Minibinder design against a Vibrionaceae Knr4/Smi1-like protein

The binder covered a surface built mostly from loops, with a few strands, on a Knr4/Smi1-like domain-containing protein from Vibrionaceae. Aromatic and aliphatic side chains lay there among many acidic ones. All structures and binding outcomes described here were computed, not measured.

Target sequence: MNIRDKLVELGVKPSEQYYPTQNELPKNVEELVKIYKHSVLFYDDIIFVPQYLTGLEDKKKLLSVEVLWGLEDGNFNIFDENESLEDLEADEHLYSIGGSFGGIHICLSKNDDAVYFFVNDSEENTYKIFDNLQLFIEALKIGVL

The starting design, a 63-residue minibinder that met the target with two helices: KRKEIRRELNPEMQKQKRKKIKELYAEAKKYGFTEEERENKWIAIREKLDEIFDELFEILLAQ

Predicted structure:
């Protein structure tokens, strides 16, 4: 199933709204964000089993997605969230595309499309969860934690 | 220790979010909120949940 169809299955509404700032995104991030453009606040619980275990999973080996950042001004703006990520001194190849509870950033690598959790922690802060965006999106499902 | 705390707190926070979002949608239907009003209240819910998470995290970390 392609990324657009999967996101629609999860309740995302594709958008044709124009945002000139879209062109400022890394190319792989733009290909994702251009589907929904406005931030996505998931009504349902969105869960997944990561390809690579992080130690943050619950007893069922599940992690979750809270929100996907968008291009609109406001509290879920992708540029503001990436400014925050840079202030936290995350690895330079990481670009935040969304969040999970506890202030976790879900990031794409600008270099190889791999997906990471970034946790603002003084110890271990960066966890690879999928080899690429396609695998990450395919793993998402509506569920209960 | 920090991972264990996150592992325990994240499912509970997701459960609380689900409860509050269901309440928000019921309230929105009852009072006829605009999309903007509903989104603003969602933001307030998220901010409150983040505050609760941070407080509980620090309490559990100190144990």

Round 1 changed R to F at position 46, in helix 2, where the arginine lay against target F76 and formed a salt bridge with target E66. The edit yielded a far looser predicted binder. No reliable pose emerged, perhaps because the starting design depended on that charge pair.

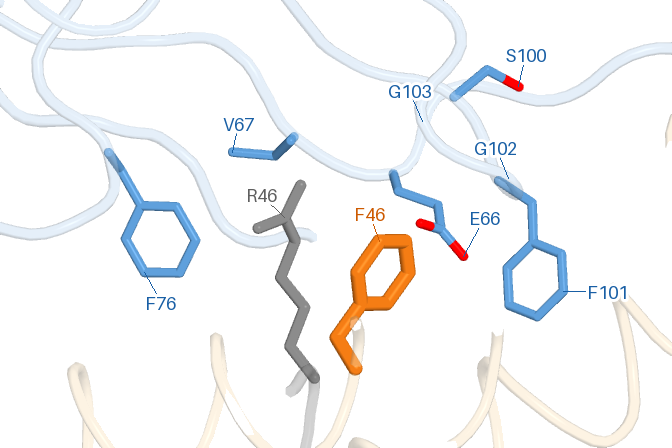
R to F at position 46 near target E66, F76 and F101, with the old side chain gray, the new one orange and target residues blue. Throughout, dashed lines are the polar contacts of just the one model drawn; some don't hold up in repeat predictions, and the text doesn't count them.

Round 2 changed I to Y at position 43, in helix 2, which touched target N75 and F76. Swapped into the starting design, it greatly impaired predicted binding. The variant could not be placed with confidence, so contacts offered no explanation.

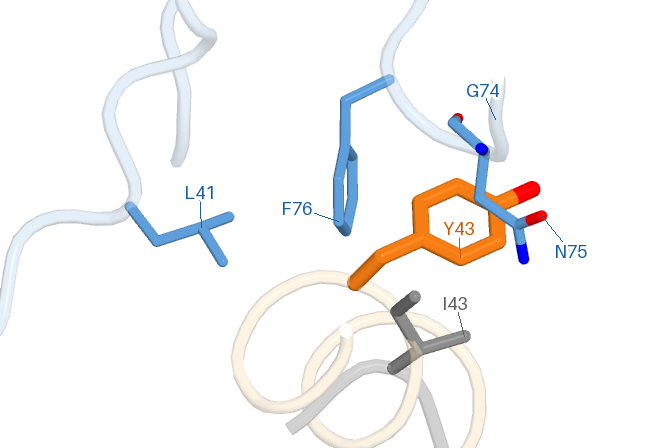
I to Y at position 43, overlaid on the earlier pose, near target L41, N75 and F76.

Round 3 combined R to A at position 2, N to H at 10, K to M at 22 and R to M at 46. The arginines had paired with target D121 and E66, while binder N10 grazed target F101 and I104, and binder K22 had no lasting contact. The short version: likely much worse binding. The pose was again uncertain, possibly from the loss of salt bridges on both helices.

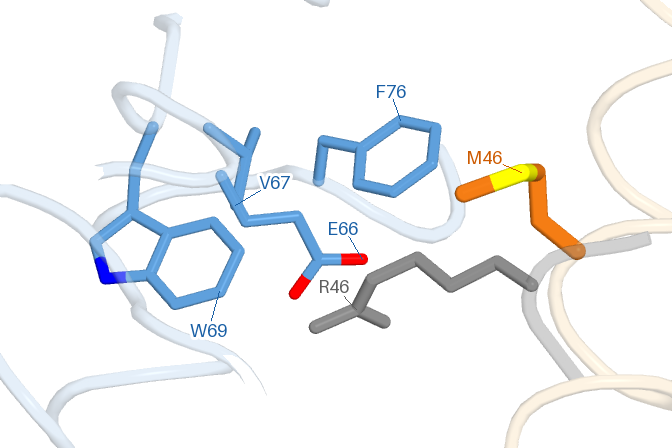
R to M at position 46, overlaid on the earlier pose, near target E66, W69 and F76.

Round 4 combined N to Y at position 10, I to Y at 43, R to F at 46 and L to M at 49. The old residues had respectively brushed target F101 and I104, touched N75 and F76, met E66 and F76, and rested on F101. The set greatly strengthened predicted binding and became the working design. Binder Y10 now pressed against target F101 and I104, and the others kept their partners, without the salt bridge. The edits at 43 and 46 had each failed alone, so they apparently needed company. Added hydrophobic contact may have anchored the pose, but no single edit could be credited.

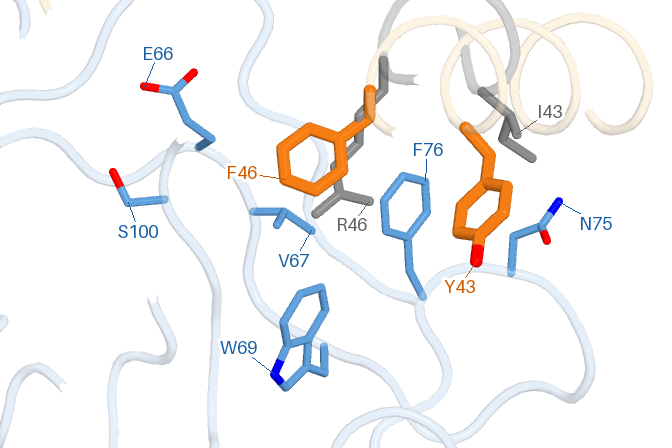
R to F at position 46 and I to Y at 43, near target E66, W69, N75 and F76.

Round 5 combined K to F at position 3, I to W at 21, E to L at 39 and F to K at 46. Binder K3 had held target T54 to L56, Y127 and E124; I21 had touched target Y43; E39 had met target H38 and L41; and F46 had rested on target E66 and F76. Against the working design, the variant ranked far lower for predicted binding. The pose shifted, binder F3 touched only target E124, and binder R7 lost the G55 loop. Helix 1 had probably lost its mooring, despite new packing by binder W21.

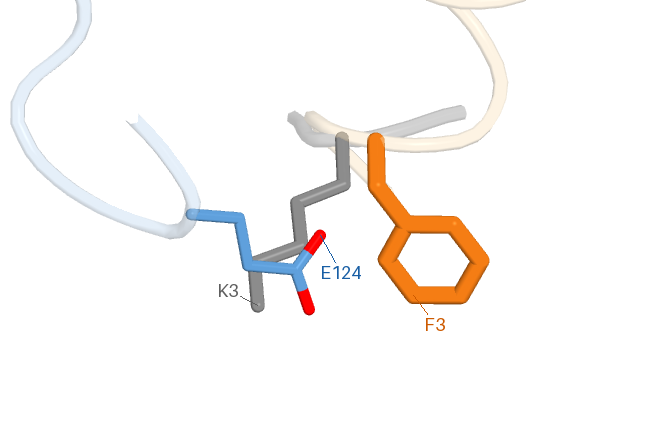
K to F at position 3 beside target E124, with the old binder overlaid on the new pose.

Round 6 changed W to Y at position 42, in helix 2, which lay against target L41 and F76. This yielded a tighter predicted binder and was carried forward. The tyrosine kept those contacts and hydrogen-bonded to the backbone of target F42 and E66. Its hydroxyl probably satisfied polar groups that the indole had not.

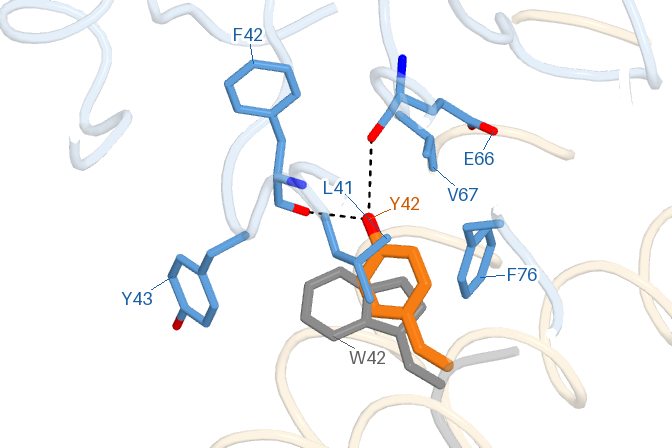
W to Y at position 42 near target L41, F42, E66 and F76.

Round 7 changed Y to L at position 43, which touched target N75 and F76. In the working design, this sharply impaired predicted binding. Leucine touched the same residues, so the contacts did not explain the drop. In this background, a flat ring may have fitted better.

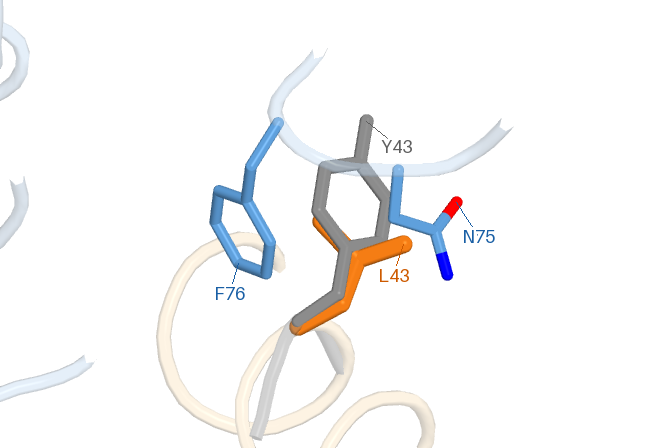
Y to L at position 43 beside target N75 and F76.

Round 8 changed F to E at position 46, which sat against target E66 and V67. The likely result was much worse binding. The glutamate lay close to target E66, and distant binder K3 lost contacts too. Repulsion between like charges and lost ring packing were plausible causes.

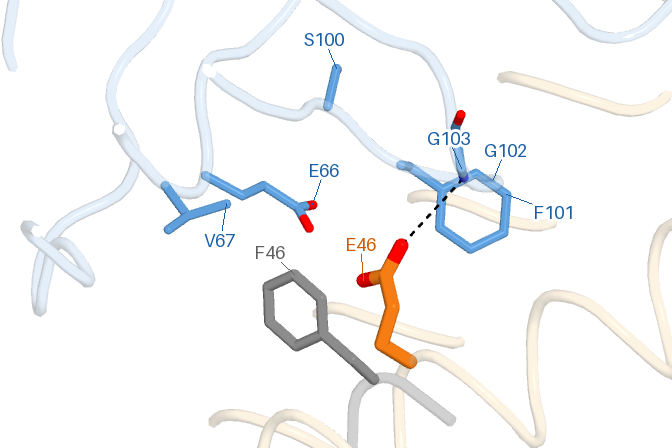
F to E at position 46 near target E66, V67 and F101.

Round 9 combined K to H at position 17, R to Y at 18, Y to M at 25 and N to Y at 40. Binder K17 and R18 had formed salt bridges with target E66 and D45, Y25 had bonded to the target L41 backbone, and N40 had skimmed target N75. The set greatly weakened predicted binding. Binder H17 and Y18 hydrogen-bonded to target E66 and S64, but the salt bridges and the L41 bond disappeared. Any of those losses could have contributed.

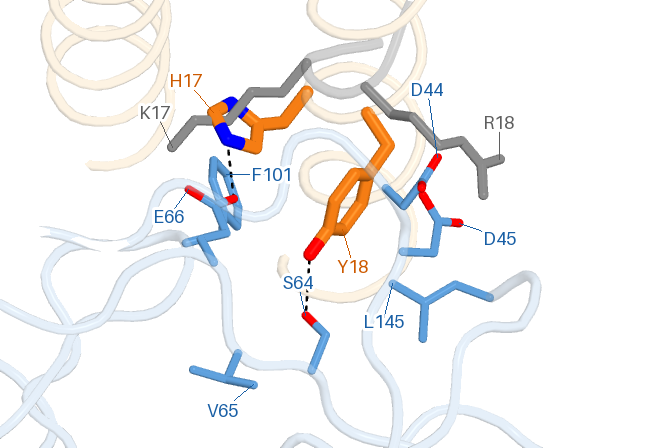
R to Y at position 18 and K to H at 17, near target D45, S64, E66 and F101.

Round 10 changed R to M at position 2, at the start of helix 1, which touched target E123 and formed a salt bridge with target D121. The variant ranked below the working design for predicted binding. Methionine still touched both acids, suggesting that the missing charge mattered.

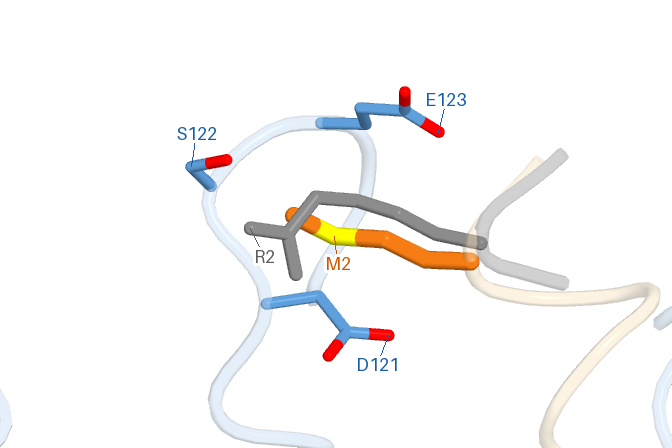
R to M at position 2 beside target D121, S122 and E123.

Round 11 changed Y to F at position 25, in helix 1, which lay on target Y43 and hydrogen-bonded to the target L41 backbone. The edit yielded a far looser predicted binder. The ring still met target Y43, so the lost hydroxyl and its bond were the likely cause.

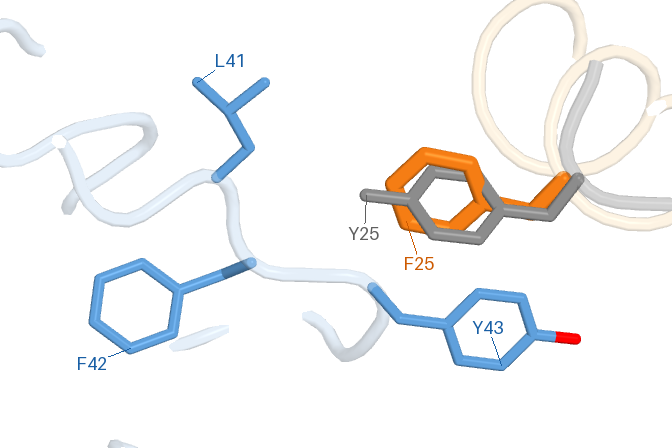
Y to F at position 25 beside target L41, F42 and Y43.

Round 12 combined R to K at position 2, R to S at 7, Y to K at 10 and Y to L at 43. The old residues had respectively contacted target D121 and E123, G55 and L56, F101 and I104, and N75 and F76. Together the edits severely impaired predicted binding. No dependable pose was found. Leucine at 43 had already been costly alone, and lysine at 10 probably suited its hydrophobic surroundings poorly.

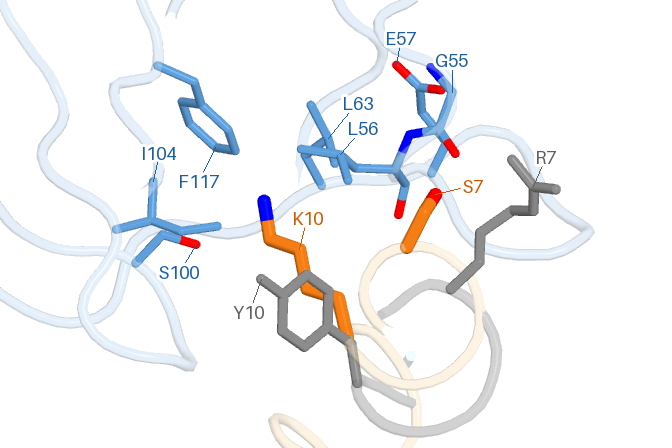
Y to K at position 10 and R to S at 7, overlaid on the earlier pose, near target G55, L56 and I104.

Round 13 combined R to F at position 2, R to H at 7, Q to H at 14 and Y to K at 43. The old residues had respectively met target D121 and E123, G55 and L56, S64 with F101 and L145, and N75 and F76. In short, binding was likely worse. Binder F2 reached target L56, I104 and V119, H7 kept the bond to target G55, H14 bonded to target D45, and K43 paired with target E72. These gains may have partly offset losing the salt bridge at position 2 and the ring at 43.

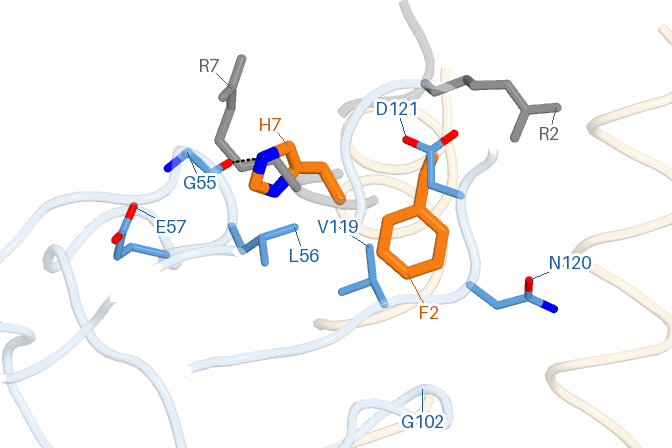
R to F at position 2 and R to H at 7, near target G55, L56, V119 and D121.

Round 14 changed K to G at position 17, in helix 1, which lay on target F101 and formed a salt bridge with target E66. The edit strengthened predicted binding and joined the working design. Glycine hardly reached the target, but binder Y10 moved from target F101 toward G102 and V119, and binder K22 paired with target D44. Glycine usually destabilizes helices, yet removing the long side chain may have let this one settle better.

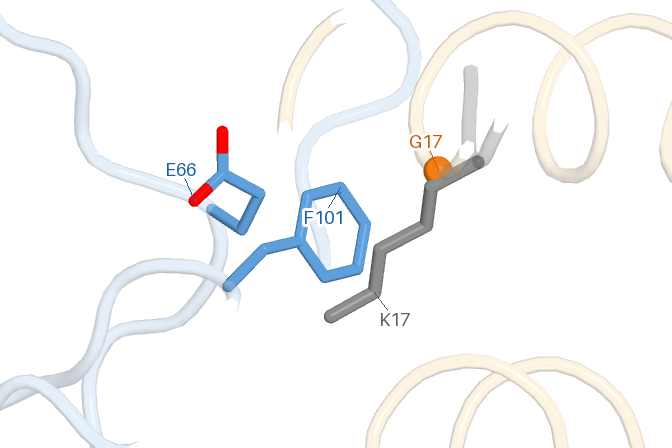
K to G at position 17 beside target E66 and F101.

Round 15 changed Q to N at position 14, in helix 1, which touched target F101 and L145. The variant ranked about level with the working design for predicted binding and was not kept. The shorter amide gave up that packing and hydrogen-bonded to target S64, apparently an even trade.

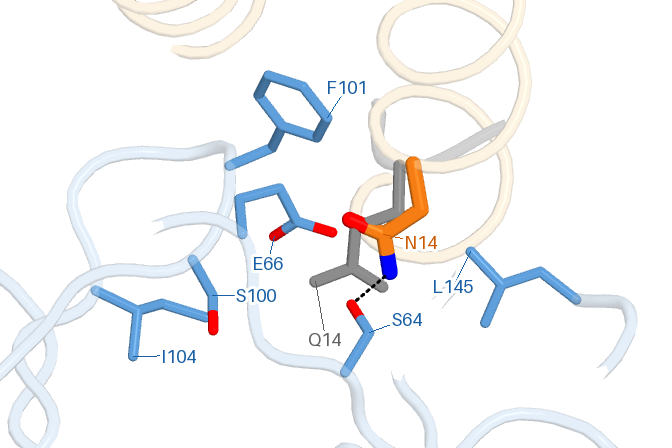
Q to N at position 14 near target S64, F101 and L145.

Round 16 changed R to Y at position 2, which still touched target E123 and paired with target D121. This yielded a looser predicted binder. Tyrosine touched only E123, and binder K3 slipped from target T54 to L56. As with methionine, the lost charge was the likely reason.

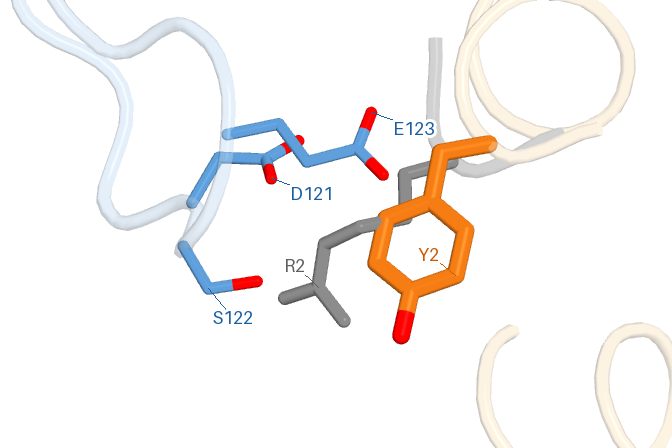
R to Y at position 2 beside target D121, S122 and E123.

The best design overall came from round 14 and carried N to Y at position 10, K to G at 17, W to Y at 42, I to Y at 43, R to F at 46 and L to M at 49. Its predicted binding was far better than the starting design's, with a confidently modelled interface.

Final sequence: KRKEIRRELYPEMQKQGRKKIKELYAEAKKYGFTEEERENKYYAIFEKMDEIFDELFEILLAQ

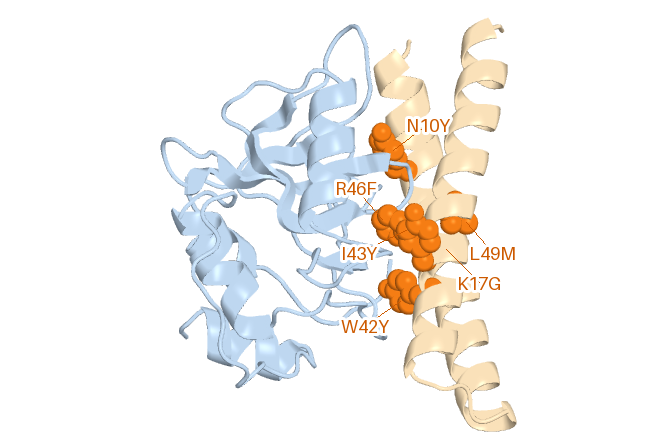
The final complex, with the target pale blue, the binder pale orange and side chains that differ from the start as orange spheres.

The predictions favored an aromatic core on helix 2: binder Y42 bonding to the backbone of target F42 and E66, Y43 against target N75 and F76, and F46 among target V67, W69, F76 and F101. The rings at 43 and 46 succeeded only when introduced together with binder Y10, which ended up on target L56, I104 and V119, and M49, on target F101. Along helix 1, the favored design kept positive side chains at 2, 3, 18 and 22, facing target D121, E124, D45 and D44, though only position 2 was tested alone. Glycine was preferred to lysine at 17, and tyrosine to phenylalanine at 25, although the bond to target L41 was absent from the final model. Either amide served at 14. The predictions argued against an acid at 46, leucine at 43 and uncharged replacements at 2.